Interviewer: How does an antibody grip a site where acidic and basic side chains mingle with hydrophobic patches and exposed loop backbone? The target is a bacterial response receiver, and the binder an antibody Fv.

Target: MERETILIIDEAGFSRVCSAILEAEGYRAETIPHESLESRTVCNDGVGLVIASYPYGSCFFEDICRFSLPIIVLTDHISKDLLSALEGFENSICMIKPLDYKKFTSVVRQMMTGTYAGQGGYSIV

Starting design: VH: QVQLVQSGAEVKKPGSSVKVSCKASGGTFNSPTVSWVRQAPGQGLEYLGWINIKPGKKKYNEKFKGRVTITADKSTSTAYMELSSLRSEDTAVYYCARPAPTRPGIYTVFGYWGQGTMVTVSS VL: DVVMTQSPLSLPVTLGQPASISCRSSQSLQFFRGTHSLYWFQQRPGQSPRRLIYKASNRSSGVPDRFSGSGSGTDFTLKISRVEAEDVGVYYCMQLGRSPDTFGQGTKLEIK

The two are predicted to dock like this:
């Protein structure tokens, strides 16, 4: 098995769209049920990339940091609180909704191949 | 290869504190999280907490909240675990551990272990 | 906290014979289909623990293929197909997908 599953942490509607796009590109994608947000449970061994909206998915940021998981953070707009959260990640890219589909899949491909590396920083694309 | 070298054994009196260091050297540091575990003589393993050295983010096992402090010096790639208000049941070997690569670009916890630091608490 | 229960706690084995160690969790360790946050460690006398198995069934680098992990949900097994003298030690299962990380009590493997 190549890279592991792409984990999507967003509301149900967007998660379905995001899953469909990723699966069309040949990736395995899974979503977290809303009730699992309170448990804050993210298994590091099954996940190769996290795509999480801010602030919806921010309760998982602690585990993402612990396991140094690559993450794409999705947001409607840039805020001071978001920038502060992004500083906490080693490997992160932030994207602003609505997403450009081609740009989104290109970023996912880059992250899944392990070509992005940061030192407690982020890139906004 | 990553090597985890811990500070030397310590003998402490009840009520005092101990600070154990864990320095990573050699190899590439692709996953900077350090986990802390202890083992009382003849007993099993017990988790204390973790720190990601780069951003400094950390979490403690609630069992030790208020007594354990985990810190790091990112410039030396060194993590520290300090346990305060020591009691005789805190006598244990204290281990640090870090993720090791298991597949390209994927790191899995507890892959590298330090040699252990014996902390003896006696009156 | 998730309770991890190992069986047996003491396992005397004749050299060259198989060994099997059971680990049960108080909650399911399945995160995604086929993925479980269950780990096995070996601790030889006087040494630090060494990770043998990650994600229930994957051998760590340098671990001989006589070691295998299996199981799902709440029931997991570590098997050694042919015990060698160097396998003496204590074996621990661990979960980390449900905070805090918790370990089983350990199984001491000895040669008869």
């Amino acid at each position: 098995m190549e890279r592991e599953t792409i984990l999507i942490i967003d509301e149900a509607g967007f998660s379905r769209v995001c899953s469909a796009i990723l699966e069309a590109e040949g990736y395995r994608a899974e979503t977290i049920p809303h009730e699992s947000l309170e448990s804050r449970t993210v298994c590091n061994d099954g996940v190769g990339l996290v795509i999480a909206s801010y602030p919806y998915g921010s309760c998982f940021f602690e585990d993402i940091c612990r396991f140094s998981l690559p993450i794409i953070v999705l947001t409607d707009h840039i805020s001071k609180d978001l920038l502060s959260a992004l500083e906490g990640f080693e490997n992160s890219i932030c994207m602003i909704k609505p997403l450009d589909y081609k740009k989104f899949t290109s970023v996912v491909r880059q992250m899944m191949t392990g070509t992005y590396a940061g030192q407690g920083g982020y890139s906004i694309v | 290869q990553v090597q985890l070298v811990q500070s030397g054994a310590e003998v402490k009196k009840p009520g005092s504190s101990v600070k154990v260091s864990c320095k990573a050297s050699g190899g590439t540091f692709n996953s900077p999280t350090v986990s802390w575990v202890r083992q009382a003589p003849g007993q099993g393993l017990e988790y204390l907490g973790w720190i990601n050295i780069k951003p400094g983010k950390k979490k403690y096992n609630e069992k030790f909240k208020g007594r354990v402090t985990i810190t790091a010096d990112k410039s030396t790639s060194t993590a520290y675990m300090e346990l305060s208000s020591l009691r005789s049941e805190d006598t244990a070997v204290y281990y640090c551990a870090r993720p090791a690569p298991t597949r390209p670009g994927i790191y899995t916890v507890f892959g590298y272990w330090g040699q252990g630091t014996m902390v003896t608490v006696s009156s | 906290d998730v309770v991890m229960t190992q069986s047996p706690l003491s396992l005397p084995v004749t050299l060259g014979q198989p060994a099997s160690i059971s680990c049960r969790s108080s909650q399911s360790l399945q995160f995604f289909r086929g993925t479980h946050s269950l780990y096995w460690f070996q601790q030889r006398p006087g040494q630090s623990p060494r990770r043998l198995i990650y994600k229930a069934s994957n051998r760590s680098s340098g671990v001989p293929d006589r070691f295998s992990g299996s199981g799902s949900g709440t029931d997991f097994t570590l098997k050694i197909s042919r015990v060698e003298a160097e396998d003496v030690g204590v074996y621990y299962c661990m979960q980390l997908g449900r905070s805090p990380d918790t370990f089983g009590q350990g199984t001491k493997l000895e040669i008869k």

Designer: All structures and binding outcomes here are computed predictions, not measurements. Numbering runs sequentially along each chain, not by an antibody scheme. Binder residues carry VH or VL; the rest are the target's.

Interviewer: Does VL Phe32→Leu/Gly34→Asp, in CDR-L1, make a stronger binder, a weaker binder, or no change?

Designer: VL Phe32 rests against the target's Leu7, Glu30 and Val47, while VL Gly34 has no steady partner. The prediction is a stronger binder, which becomes the running best. VL Leu32 meets Thr5 and Glu30, and VL Asp34 forms a salt bridge with Arg28. The added charge pair plausibly helps, though neither mutation is tested alone.

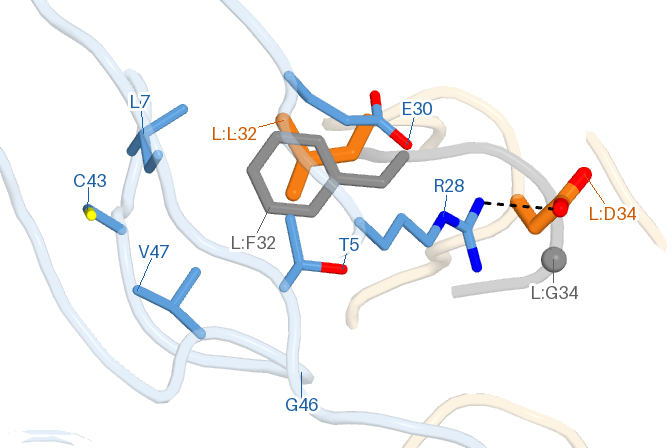
VL Phe32→Leu/Gly34→Asp near Thr5, Leu7, Arg28 and Glu30, with old side chains gray, new ones orange and target residues blue. Throughout, dashed lines are the polar contacts of just the one model drawn; the discussion ignores those that don't recur across predictions.

Interviewer: Characterise the binding outcome of VH Phe110→His with VL Tyr39→Met/Arg98→Leu.

Designer: VH Phe110 grazes Arg66, VL Tyr39 hydrogen-bonds to Asp45, and VL Arg98 skims Ser39 through Val42. Predicted binding is about unchanged, so the running best stays. VH His110 still grazes Arg66, VL Met39 loses Asp45, VL Leu98 leans on Arg40, and VH Lys54 gains a salt bridge with Glu90. Gains and losses may cancel.

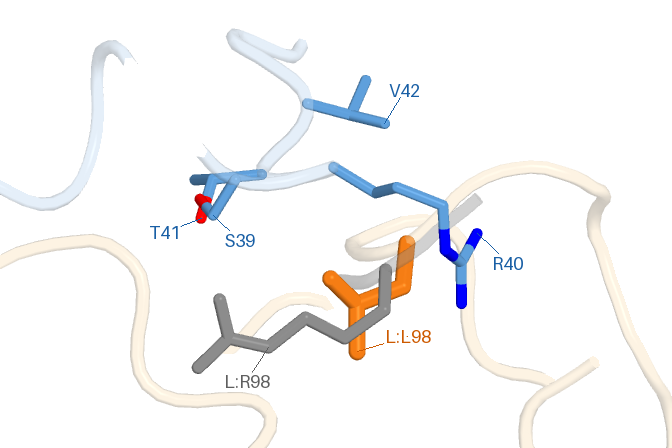
VL Arg98→Leu beside Ser39, Arg40, Thr41 and Val42.

Interviewer: Is VL Phe31→Pro/Leu96→Tyr/Ser99→Asn expected to enhance or reduce affinity?

Designer: VL Phe31 nestles among Leu7, Ile32, Thr41, Val42, Cys43 and Val47. VL Leu96 touches Phe67, and VL Ser99 bonds backbone to backbone with Arg40. Affinity is expected to fall sharply, and the mutant is dropped. No reliable pose emerges, but proline probably cannot fill the ring's largely hydrophobic niche. The other mutations may contribute.

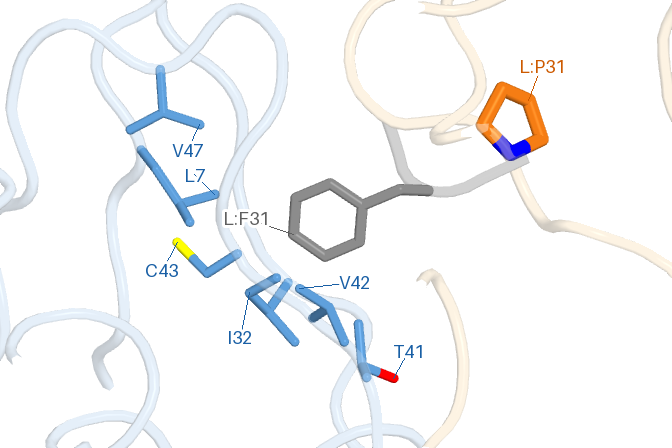
VL Phe31→Pro laid onto the earlier design's pose, near Leu7, Val42, Cys43 and Val47.

Interviewer: Sort VL Gly97→Leu, in CDR-L3: stronger, weaker, or no change?

Designer: The glycine shares a backbone hydrogen bond with Val42. Essentially no change is predicted, so it stays. The leucine's backbone bonds to Thr41 instead, and VL Arg98 picks up Ser39, apparently a rearrangement without net benefit.

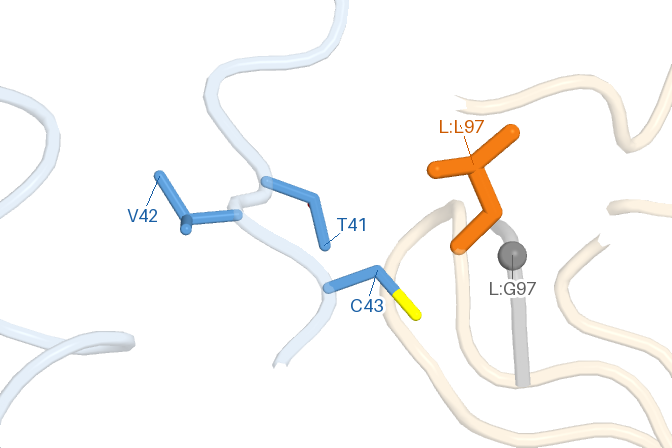
VL Gly97→Leu beside Thr41, Val42 and Cys43.

Interviewer: How would you characterise VH Trp50→Asp, in CDR-H2?

Designer: The tryptophan lies against Glu62 and Arg66. Modelled binding is severely impaired, so the mutation is discarded. There is no dependable pose to inspect, but aspartate presumably removes a broad packing surface and brings negative charge near Glu62.

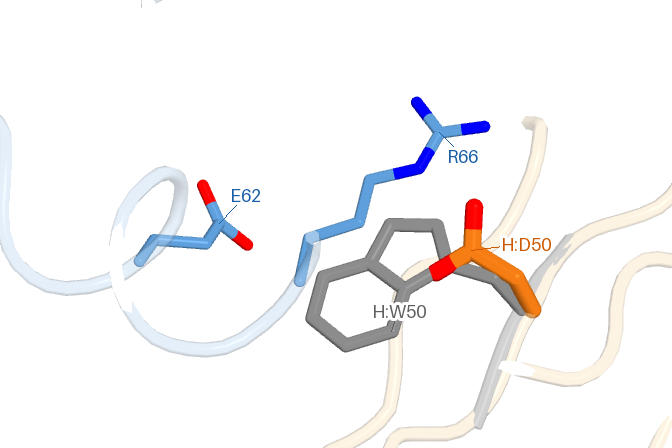
VH Trp50→Asp laid onto the earlier design's pose, beside Glu62 and Arg66.

Interviewer: Should VH Lys59→Gln with VL Ser99→Asp raise or lower affinity?

Designer: VH Lys59 forms a salt bridge with Glu62; VL Ser99 touches Arg40 and bonds to its backbone. Expected affinity is far lower, and neither mutation is kept. The binder's placement is uncertain. Removing a positive charge and adding a negative one may suit this acid-bearing surface poorly.

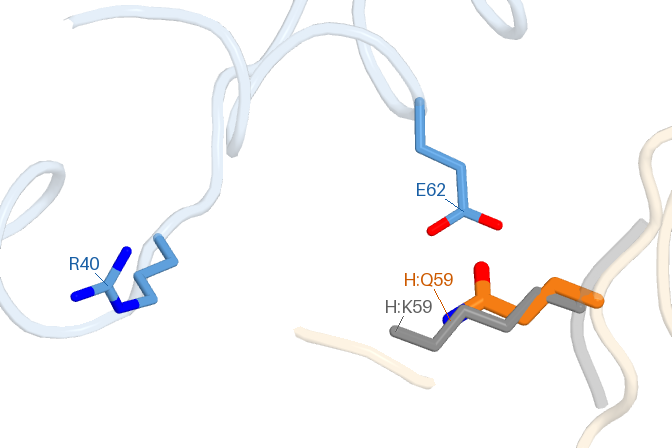
VH Lys59→Gln with Arg40 and Glu62.

Interviewer: Stronger, weaker, or no change for VH Phe29→Leu/Thr108→Ser with VL Gly97→Ile?

Designer: VH Phe29 has no steady contact, VH Thr108 brushes Asp45, and VL Gly97 bonds to Val42's backbone. This is a stronger predicted binder and the new running best. VH Leu29 remains unengaged, VH Ser108 hydrogen-bonds to Asp45, and VL Ile97 rests on Arg40 while pairing backbones with Thr41. VL Phe31 and VL Arg98 gain bonds to Arg40 and Ser39 respectively, although VH Asn52 loses one to Glu90. A closer fit along the target loop may explain it, but no single mutation can claim the credit.

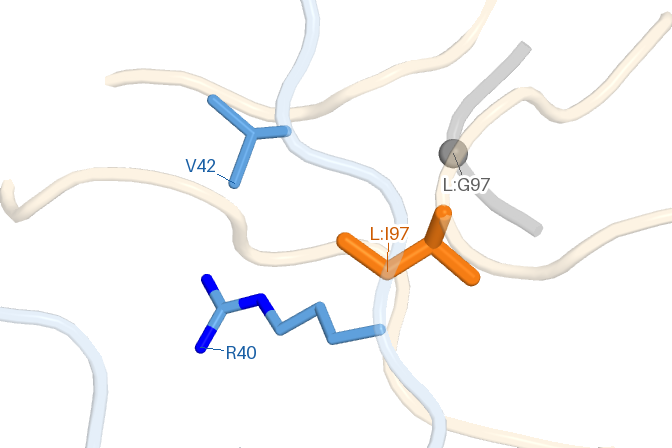
VL Gly97→Ile near Arg40 and Val42.

Interviewer: Characterise binding for VL Thr35→Pro/Ser37→Gly/Ile97→Pro.

Designer: VL Thr35 and VL Ser37 lightly touch Asp45 and Cys43 respectively, while VL Ile97 holds Arg40 and Thr41. Computed binding is greatly impaired, and the running best stands. VL Pro35 has no steady contact, VL Gly37 still brushes Cys43, and VL Pro97 bonds to Thr41 but leaves Arg40. VL Phe31 loses Val47 and its Arg40 bond, and VL Leu32 loses Thr5. Two prolines and a glycine may reshape these loops.

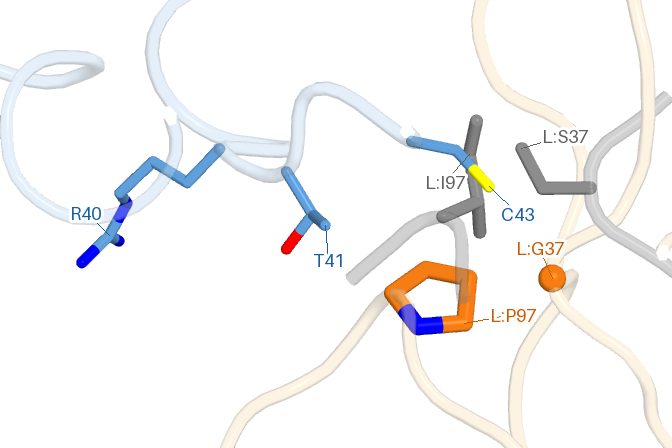
VL Ser37→Gly/Ile97→Pro beside Arg40, Thr41 and Cys43.

Interviewer: Is VH Lys59→Arg with VL Ile97→Gln/Arg98→Asn expected to be affinity-enhancing or affinity-reducing?

Designer: VH Lys59 pairs with Glu62, VL Ile97 contacts Arg40 and Thr41, and VL Arg98 both touches and bonds to Ser39. It is expected to be reducing, and is set aside. The salt bridge and the bonds to the Thr41 and Ser39 backbones survive, but all three positions lose packing. Preserving polar links alone seems insufficient.

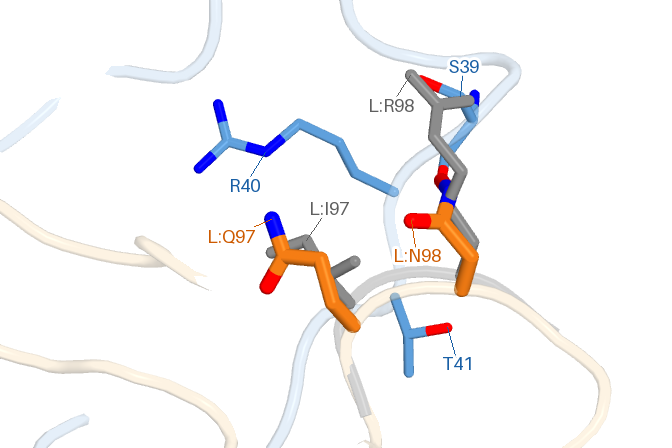
VL Ile97→Gln/Arg98→Asn near Ser39, Arg40 and Thr41.

Interviewer: Where does VH Asn52→Phe with VL Phe31→Glu belong: stronger, weaker, or unchanged?

Designer: VH Asn52 bonds to Cys65's backbone, and VL Phe31 covers Arg40, Val42, Cys43 and Val47. The mutant is predicted to be much weaker and goes no further. Without a trustworthy pose, I can only infer that a charge in the hydrophobic patch, a bulky ring replacing a hydrogen bond, or both are costly.

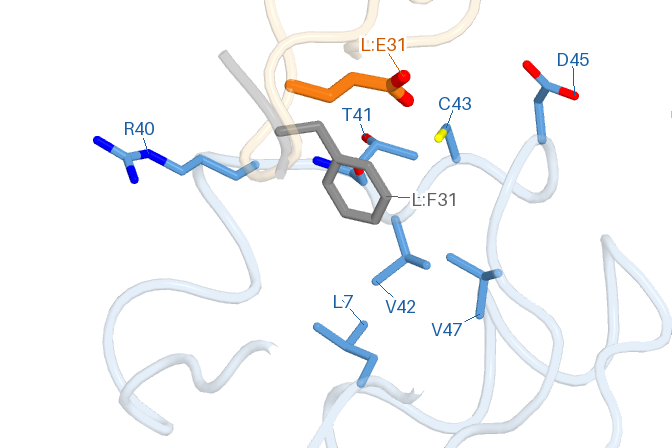
VL Phe31→Glu among Arg40, Val42, Cys43, Asp45 and Val47.

Interviewer: What is the binding outcome of VH Lys58→Thr with VL Ser37→Ala/Ile97→Leu?

Designer: VH Lys58 lacks a steady partner, VL Ser37 grazes Cys43, and VL Ile97 engages Arg40 and Thr41. Predicted binding is impaired, so nothing carries forward. VH Thr58 and VL Ala37 make no lasting contact, and VL Leu97 only skims its neighbours. VL Phe31 loses its Arg40 bond, while VH Lys59 sits near that like-charged arginine. Isoleucine's branching may fit here better than leucine's, though the accompanying mutations blur the comparison.

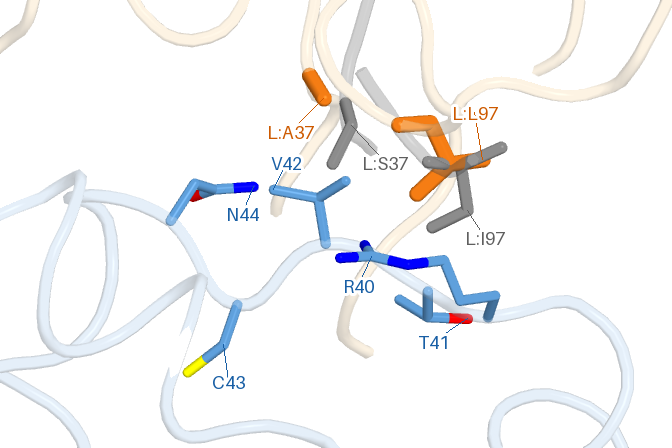
VL Ser37→Ala/Ile97→Leu along Arg40 through Asn44.

Interviewer: Would you expect VH Val109→Glu, in CDR-H3, to enhance or reduce affinity?

Designer: The valine sits against Phe67. The mutation is expected to enhance affinity and joins the running best. Glutamate keeps that contact while touching and hydrogen-bonding to Asn44. VH Arg103 gains a bond to Met112's backbone and VH Ile106 moves from Glu4 to Gly48, although VH Ser108 loses its Asp45 bond. Glutamate's carbon stem probably stands in for valine while its tip reaches a polar partner.

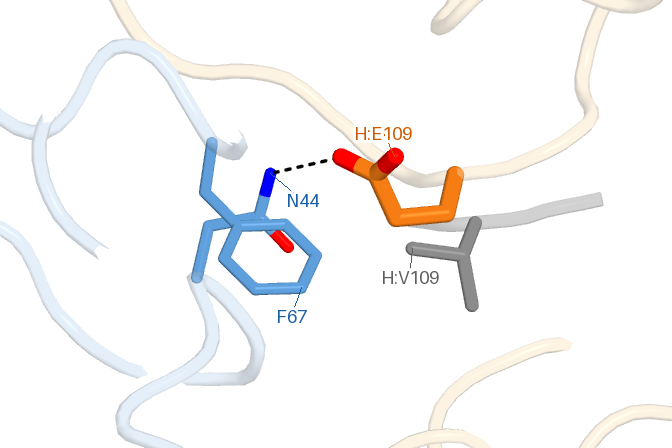
VH Val109→Glu with Asn44 and Phe67.

Interviewer: Sort VH Pro32→Asn with VL Phe31→Tyr: stronger, weaker, or no change?

Designer: VH Pro32 rests on Glu90, and VL Phe31 on Val42, Cys43, Asp45 and Val47. No real change is predicted, so the running best remains. VL Tyr31 keeps those contacts and adds hydrogen bonds to Arg40 and Cys43, while VH Asn32 only brushes Ser68 and Glu90. Retaining the aromatic ring likely preserves the fit.

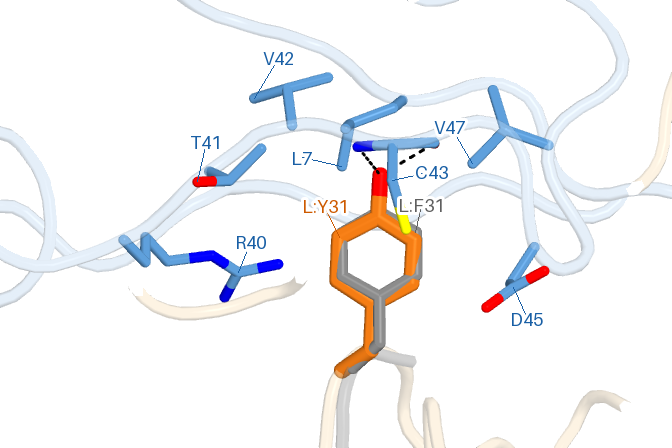
VL Phe31→Tyr among Arg40, Val42, Cys43, Asp45 and Val47.

Interviewer: Characterise the outcome of VL Phe31→His/Ser37→Met/Asp101→Ser.

Designer: VL Phe31 covers that same patch, VL Ser37 now bonds to Asp45, and VL Asp101 forms a salt bridge with Arg66. Modelled binding is heavily impaired, and the mutant is dropped. The pose shifts: VL His31 engages Thr41, VL Met37 meets Cys43, and VL Ser101 scarcely reaches Arg66. Lost hydrophobic cover and a broken charge pair are both plausible causes.

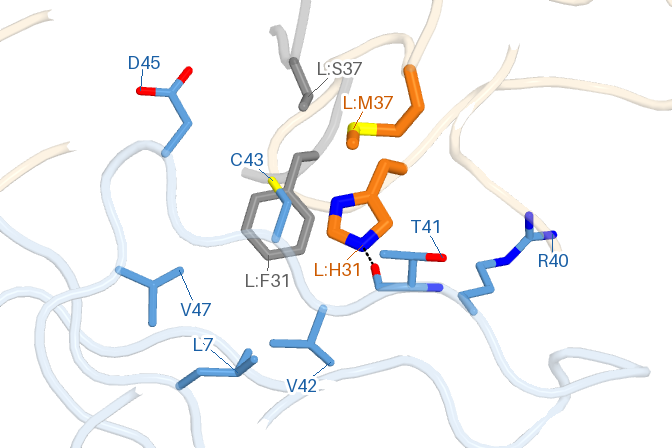
VL Phe31→His/Ser37→Met near Thr41, Cys43, Asp45 and Val47.

Interviewer: Is VH Glu109→Pro with VL Tyr39→Leu/Ile97→Val expected to enhance or reduce affinity?

Designer: VH Glu109 contacts Asn44 and Phe67, VL Tyr39 bonds to Asp45, and VL Ile97 to Thr41. A large reduction is expected, so none is kept. VH Pro109 retains only Phe67, VL Leu39 loses Asp45, and VL Val97 keeps the backbone pairing. Other CDR-H3 contacts with Met112, Pro70 and Ser68 disappear. Since an earlier mutant tolerates losing VL Tyr39, I suspect proline disturbs CDR-H3, but that is unproven.

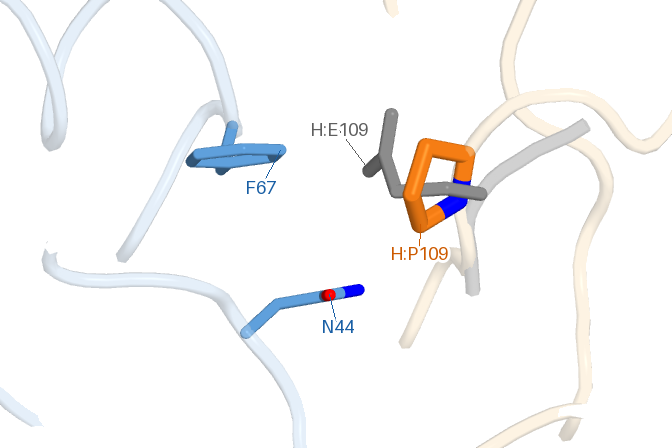
VH Glu109→Pro beside Asn44 and Phe67.

Interviewer: Which design ranks best overall?

Designer: The one carrying VH Phe29→Leu/Thr108→Ser/Val109→Glu and VL Phe32→Leu/Gly34→Asp/Gly97→Ile. Its predicted binding is far better than the starting design's.

Final design: VH: QVQLVQSGAEVKKPGSSVKVSCKASGGTLNSPTVSWVRQAPGQGLEYLGWINIKPGKKKYNEKFKGRVTITADKSTSTAYMELSSLRSEDTAVYYCARPAPTRPGIYSEFGYWGQGTMVTVSS VL: DVVMTQSPLSLPVTLGQPASISCRSSQSLQFLRDTHSLYWFQQRPGQSPRRLIYKASNRSSGVPDRFSGSGSGTDFTLKISRVEAEDVGVYYCMQLIRSPDTFGQGTKLEIK

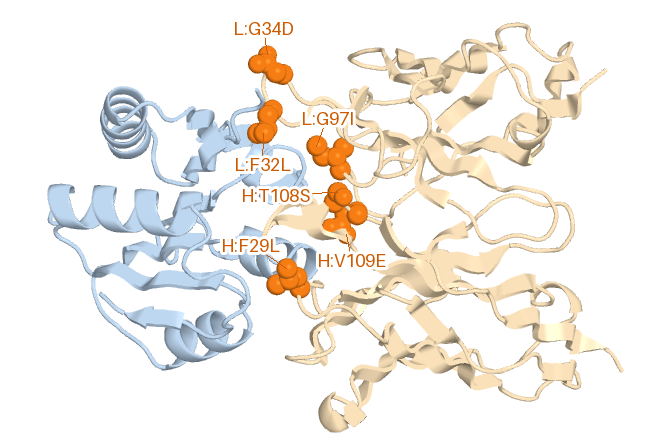
The whole final complex, target pale blue and binder pale orange, with side chains that differ from the start as orange spheres.

Interviewer: What does this target want from a binder?

Designer: Single mutations give the clearest evidence. The predictions favor tryptophan's broad ring at VH 50, against Glu62 and Arg66, and glutamate at VH 109, reaching Asn44 while covering Phe67.

Less directly, they favor phenylalanine or tyrosine at VL 31 over Val42, Cys43 and Val47, and isoleucine at VL 97, its backbone paired with Thr41. They also favor complementary charges: VL Asp34 with Arg28, VH Lys59 with Glu62, and VL Asp101 with Arg66.

They disfavor aspartate at VH 50, and combinations that put proline, glutamate or histidine at VL 31, break the Glu62 or Arg66 salt bridges, or introduce prolines into the contacting loops. Extra hydrogen bonds do not always improve predicted binding, and seem most useful when the surrounding packing survives.